The target is the DUF3562 domain-containing protein from Microbacterium.

Target sequence: MAMEQVDFDVVVGEIVERLENRYPTKPKEAVRSAVESAYAHFARARVRDFLPVLIEREAKARLERPI

Starting binder sequence: SAVEFSEMEREVLRQVAETVETTEDPDEIARILKRSEKLLSKLEKMPRSEEGFRALLYYAERILRHIERKNLSRDLRERAEAAIERARRLKARQ

Structure prediction before any mutation:
């Protein structure tokens, strides 16, 4: 259903901004890529109301991996 | 869970609950509480016969109970208690 797409776009932007501030030495594109990959990781979840919490957690984990 | 959740949905709930239990960041707790409040607003507008209503209410209640156990600022505690009361009202109307 498309009604939640706008909410996710805003929330993804907020996550990217927080993570850019948290990881200032990471290229901004790497932060965005980590958030997008985390979003894709949860793409099949049907209950989406808490996904922003998990997307941010997963993106942090990806940014903190040594390679 | 008590409802028809896929393995993915059970994992999502578990990870959110784990995040609440382990975080020391009150801003993260506030963001999770905000998601719970938004979900309750959606449920308050949803027909109670709609598929998924009971499952979504279950999610909201589970997460709110985890938040309730945290050592919260006064403002966050008042918000969490209000959210718990909203969930109670929704459950009683079933």
């Amino acid at each position: 259903m498309a009604m939640e797409q706008v909410d996710f776009d805003v929330v993804v932007g907020e996550i990217v901004e927080r993570l850019e501030n948290r990881y200032p030495t990471k290229p901004k594109e790497a932060v965005r890529s980590a958030v997008e990959s985390a979003y894709a990781h949860f793409a099949r979840a049907r209950v989406r109301d808490f996904l922003p919490v998990l997307i941010e957690r997963e993106a942090k984990a990806r940014l903190e991996r040594p390679i | 869970s008590a409802v028809e959740f896929s393995e993915m949905e059970r994992e999502v709930l578990r990870q959110v609950a784990e995040t609440v239990e382990t975080t020391e960041d009150p801003d993260e707790i506030a963001r999770i509480l905000k998601r719970s409040e938004k979900l309750l607003s959606k449920l308050e507008k949803m027909p109670r016969s709609e598929e998924g209503f009971r499952a979504l209410l279950y999610y909201a209640e589970r997460i709110l109970r985890h938040i309730e156990r945290k050592n919260l600022s006064r403002d966050l505690r008042e918000r969490a208690e209000a959210a718990i009361e909203r969930a109670r009202r929704l459950k009683a109307r079933q």

Every structure and outcome here comes from computational prediction, and none has been confirmed by experiment.

Q: In the first trial, what does E18Y+R35W do to the binder?

A: It is predicted to destabilize the complex severely. In the starting design, binder E18 on helix 1 forms a salt bridge with target R57, while binder R35 on helix 2 pairs with target D7, hydrogen-bonds to the D49 backbone and lies against F50. The variant cannot be placed reliably on the target. Replacing both charges with aromatic rings probably costs those polar contacts, though either substitution could be responsible.

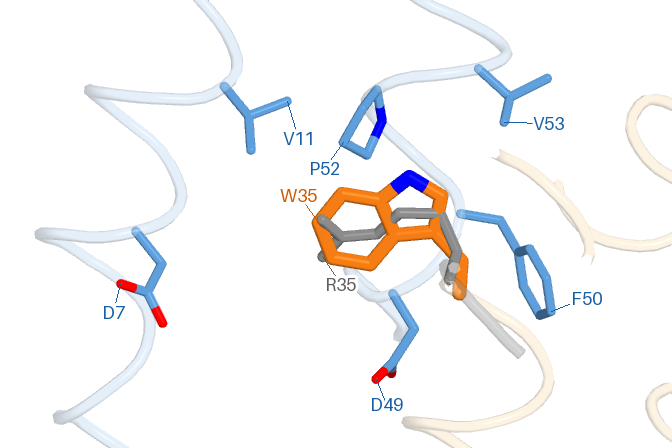
R35W near target D7, D49, F50 and P52, with the old side chain gray, the new one orange and target residues blue. The close-ups each come from a single predicted structure, whose polar contacts are dashed; the discussion ignores those that don't recur across predictions.

Q: How does S36W+K42Q, on helix 2, fare?

A: This variant is a far poorer predicted binder, with no dependable bound arrangement. Binder S36 originally sits against target F50, and K42 forms a salt bridge with target D49. Tryptophan may overfill the serine's space, and glutamine cannot supply the lysine's charge.

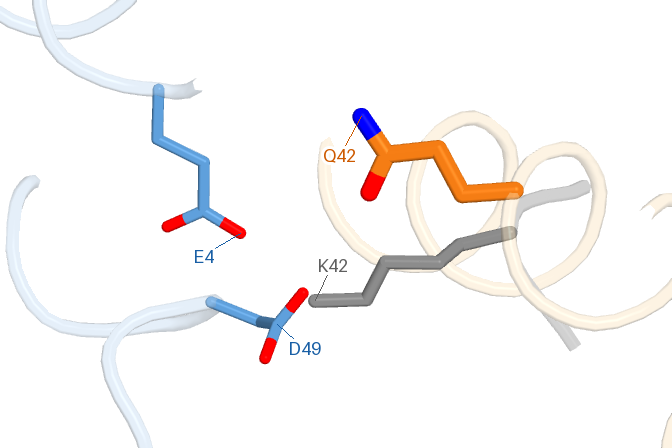
K42Q near target E4 and D49, with the variant laid onto the earlier design's pose.

Q: What happens with E9D+L39F?

A: The pair is predicted to stabilize the complex, and the variant becomes the parent sequence. On helix 1, the shorter D9 keeps the glutamate's hydrogen bonds to the backbone of target R46 and V47 but no longer reaches A45. On helix 2, F39 meets target D49 and F50, as leucine did. Binder L13 now reaches F50 while I32 leaves it. An aromatic partner may suit F50, but the two substitutions share the credit.

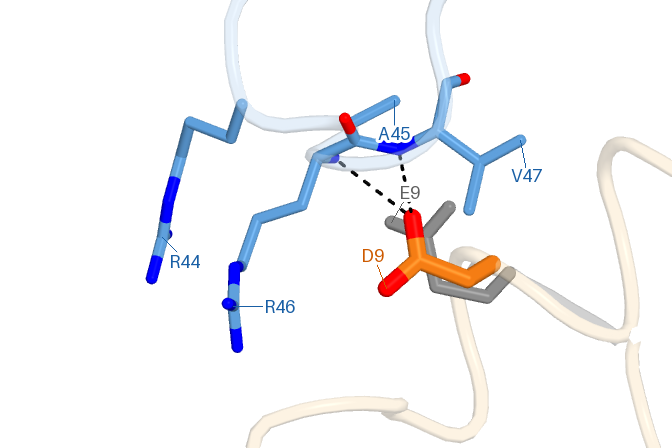
E9D beside target R44, A45, R46 and V47.

Q: What about K38G+E85A, on helices 2 and 4?

A: Predicted stability is essentially unchanged, so the parent sequence stays. Neither position has a consistent contact with the target before or after, which probably explains the tolerance.

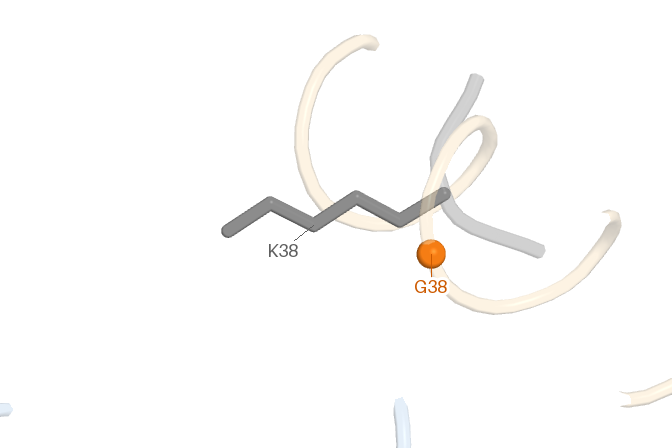
K38G, with no target residue close enough to be drawn.

Q: Where does Q15L+P26E leave the design?

A: It is neither a better nor a poorer predicted binder. On helix 1, L15 rests on target L54 as glutamine did, and the hydrogen bond to target R57 survives because it uses the binder's backbone. Position 26, on helix 2, stays clear of the target.

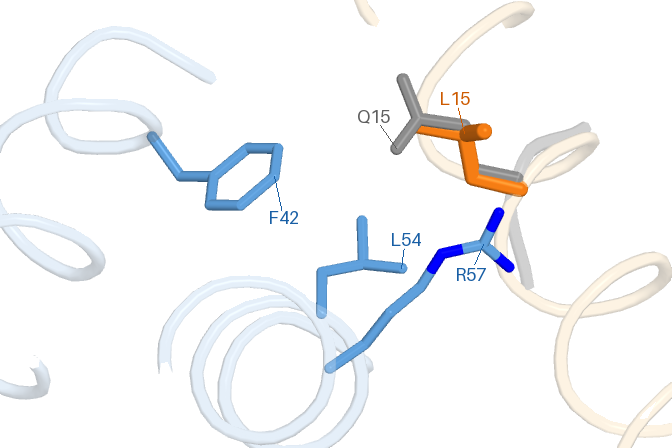
Q15L beside target F42, L54 and R57.

Q: What is the effect of E4D+T19R?

A: The complex is predicted to be strongly destabilized. Binder E4, in the opening loop, only grazes target R46, and D4 loses that touch. On helix 1, T19 contacts target V53 and hydrogen-bonds to R57. R19 keeps V53 but brings positive charge near target K60, and binder Q15 and E18 also lose their bonds to R57. Repulsion from this basic patch is a plausible cause.

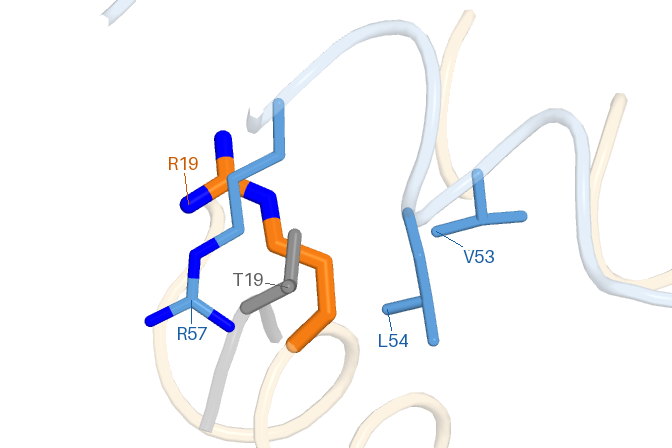
T19R beside target V53, L54 and R57.

Q: And if the trial is E4D+Q15H?

A: The result is a poorer predicted binder. D4 again drifts from target R46, while H15 retains both the packing on target L54 and the backbone bond to R57. Such similar contacts leave the decline unexplained.

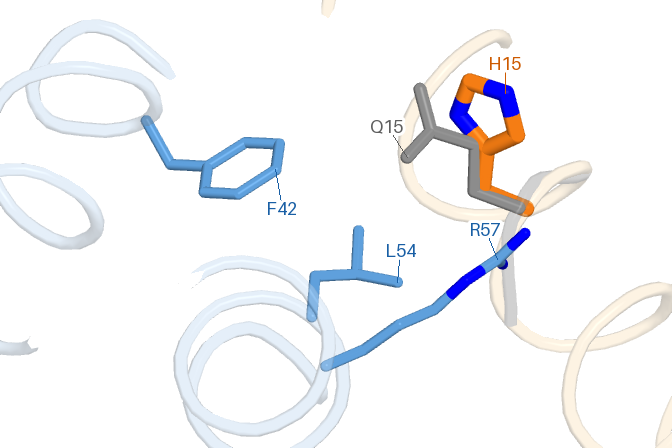
Q15H beside target F42, L54 and R57.

Q: How does the complex respond to V16I+F39W?

A: A large destabilization is predicted. Both side chains grow: binder I16 on helix 1 adds target V53 to its contacts with F50 and L54, and W39 adds target V47 to D49 and F50. Meanwhile binder Q15 and E18 release R57, which pairs with binder E28 instead, and T19 leaves V53. Extra bulk around F50 may push the helices out of position, so more contact need not mean a better fit.

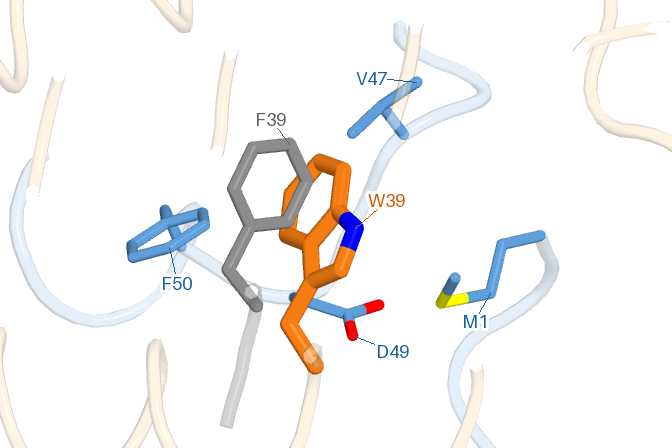
F39W among target M1, V47, D49 and F50.

Q: What comes of R31A+R35G, on helix 2?

A: These substitutions are predicted to destabilize the complex. A31 removes a like-charge encounter with target R18 and touches target V53. However, G35 gives up the arginine's hydrogen bond to the target D49 backbone and its packing on F50 and P52. Target R57 again trades binder E18 for E28. Losing R35, for a residue that also favors helices less, may outweigh any relief at position 31.

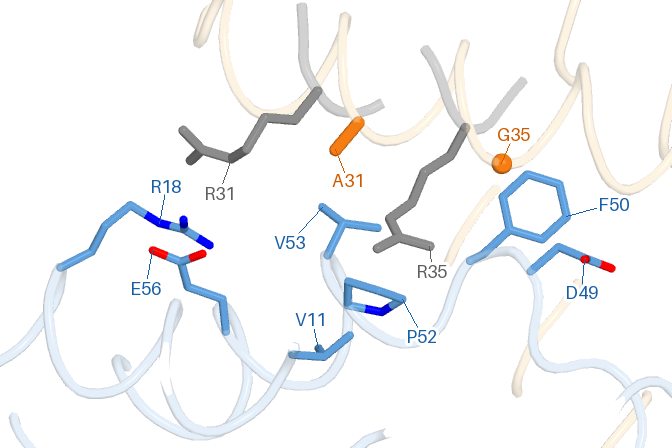
R35G and R31A near target R18, D49, F50, P52, V53 and E56.

Q: What does S36N+F39L do?

A: It makes a poorer predicted binder. N36 still meets target F50, and the restored L39 still meets D49 and F50, but binder Q15 and E18 lose R57 and T19 loses V53. The result fits a preference for phenylalanine at 39, although the larger residue at 36 could equally be the cause.

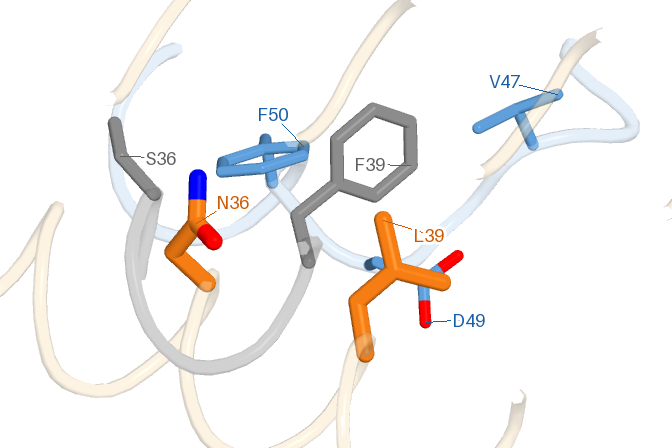
F39L and S36N beside target V47, D49 and F50.

Q: How does F5I+T19Y compare with the parent sequence?

A: Predicted stability stays about level. In the opening loop, I5 loses the phenylalanine's contact with target V47. Y19 lies against target V53 and R57, replacing the threonine's hydrogen bond with packing, while binder Q15 and E18 let go of R57. Position 19 can evidently hold a large residue, suggesting that arginine's difficulty there was its charge.

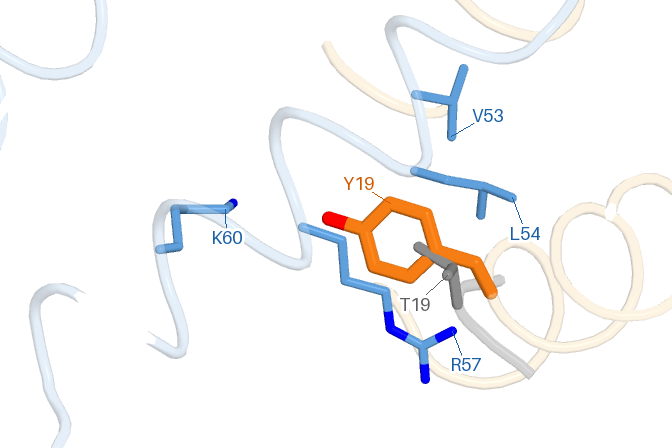
T19Y beside target V53, L54, R57 and K60.

Q: What follows from L13I+Q15N, on helix 1?

A: The pair is predicted to destabilize the complex. Binder L13 packs against target V47 and F50, whereas I13, branched closer to the backbone, only brushes F50. N15 keeps target L54 and gains a hydrogen bond to R57. That polar gain apparently does not make up for the lost hydrophobic packing.

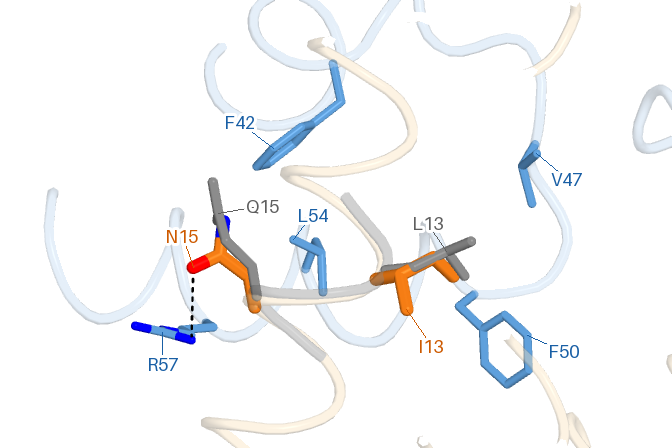
Q15N and L13I near target F42, V47, F50, L54 and R57.

Q: What does E18R+I32A bring?

A: A poorer predicted binder emerges. Reversing the charge at binder position 18 removes its salt bridge with target R57, and the new arginine finds no lasting partner. On helix 2, A32 scarcely reaches target V53, which isoleucine covered. Either loss could account for the result.

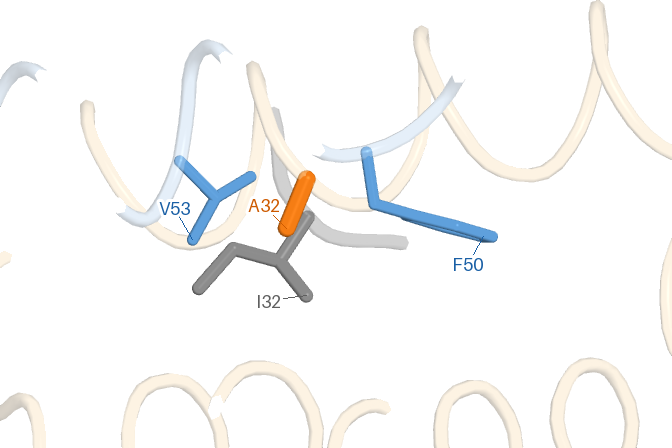
I32A beside target F50 and V53.

Q: What happens with M8P+T22E, on helix 1?

A: This variant is a better predicted binder and becomes the parent sequence. Binder T22 has no steady partner, but E22 forms a salt bridge with target R57, joining E18. P8 gives up the methionine's packing on target F42, R44 and A45. Nearby, binder D9 exchanges its bonds to the target backbone for a salt bridge with R46, and S6 hydrogen-bonds to that same arginine. Better pairing with both target arginines may explain the gain, though neither substitution is tested alone.

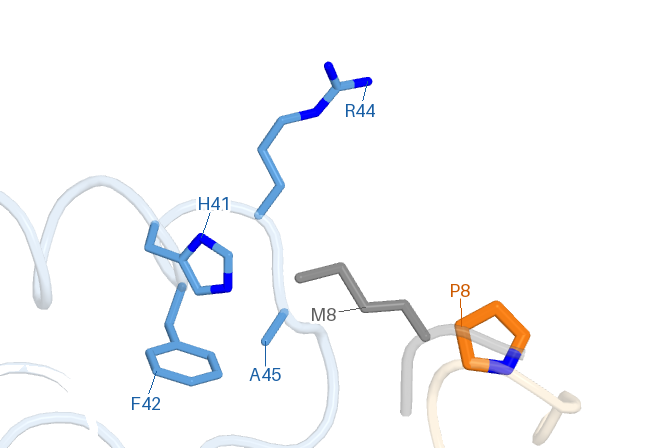
M8P near target H41, F42, R44 and A45.

Q: How does K42G+R54S fare?

A: The complex is predicted to be destabilized. G42 loses the salt bridge to target D49 and merely skims target M3, and binder S6 releases R46. Binder position 54, on helix 3, has no regular target contact with either residue, so the missing lysine is the likelier cause.

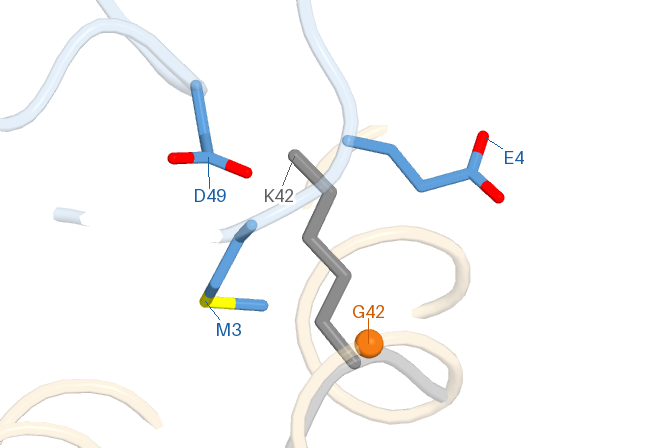
K42G near target M3, E4 and D49.

Q: What is the outcome of Q15L+V16S?

A: It is a much poorer predicted binder. L15 keeps target L54, but S16 retains only F50 of the valine's two partners, F50 and L54. The salt bridges from binder D9 to R46 and from E18 to R57 also disappear. Since Q15L was tolerated in an earlier parent sequence, the likely problem is a small polar serine in a hydrophobic site.

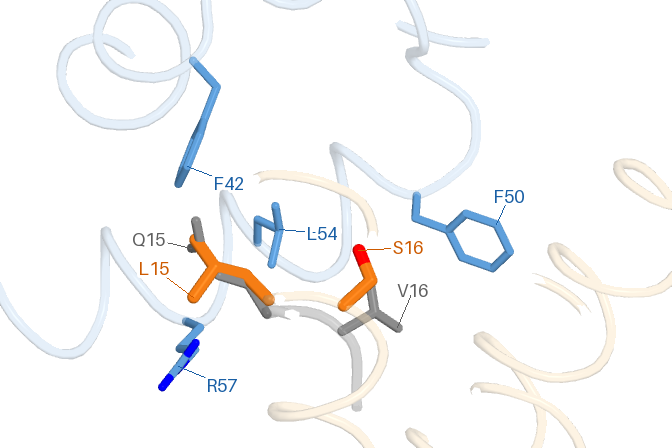
Q15L and V16S beside target F42, F50, L54 and R57.

Q: What about F5L+R35G?

A: Destabilization of the complex is predicted. Binder L5 loses target V47, and G35 again forfeits the D49 backbone bond and most of the packing on F50 and P52. Binder E18 also parts from R57. The V47 contact was lost without a net cost in F5I+T19Y, which points toward R35G here.

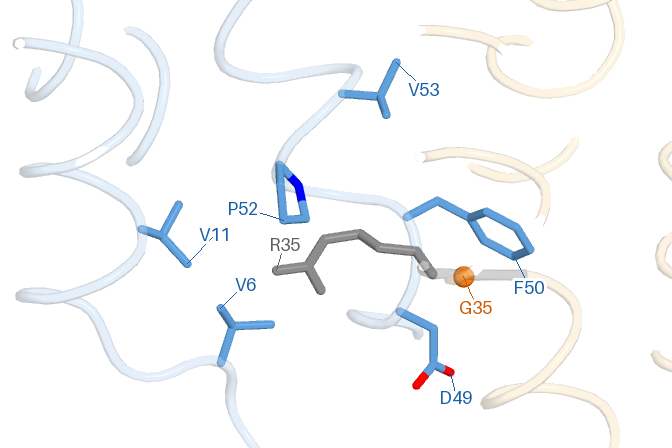
R35G near target V11, D49, F50, P52 and V53.

The best design overall carries E9D+L39F and M8P+T22E, and it is a far better predicted binder than the starting design.

Final binder sequence: SAVEFSEPDREVLRQVAETVEETEDPDEIARILKRSEKFLSKLEKMPRSEEGFRALLYYAERILRHIERKNLSRDLRERAEAAIERARRLKARQ

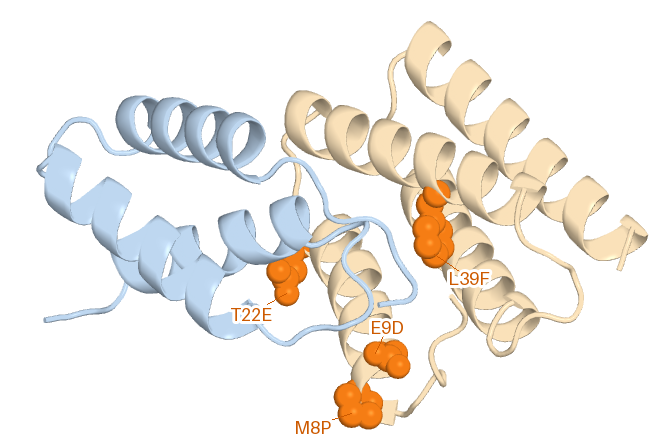
The whole final complex, with the target pale blue, the binder pale orange and the side chains that differ from the start as orange spheres.

The predictions favor a binder that fits closely around target V47, F50, V53 and L54. That means leucine at binder position 13, valine at 16, isoleucine at 32, a small residue at 36 and phenylalanine at 39. Around this hydrophobic center, they favor complementary charges: D9 for target R46, E18 and E22 for R57, K42 for D49, and R35 reaching the D49 backbone while lying on F50 and P52. Position 19 accepts threonine or tyrosine, position 15 accepts glutamine or leucine, and positions 26, 38 and 85 appear permissive.

Because every trial changes two residues, these individual preferences remain inferences. The predictions argue against positive charge facing target R57 and K60, extra bulk crowding F50, a polar residue at binder position 16, and removal of the basic side chains at 35 and 42.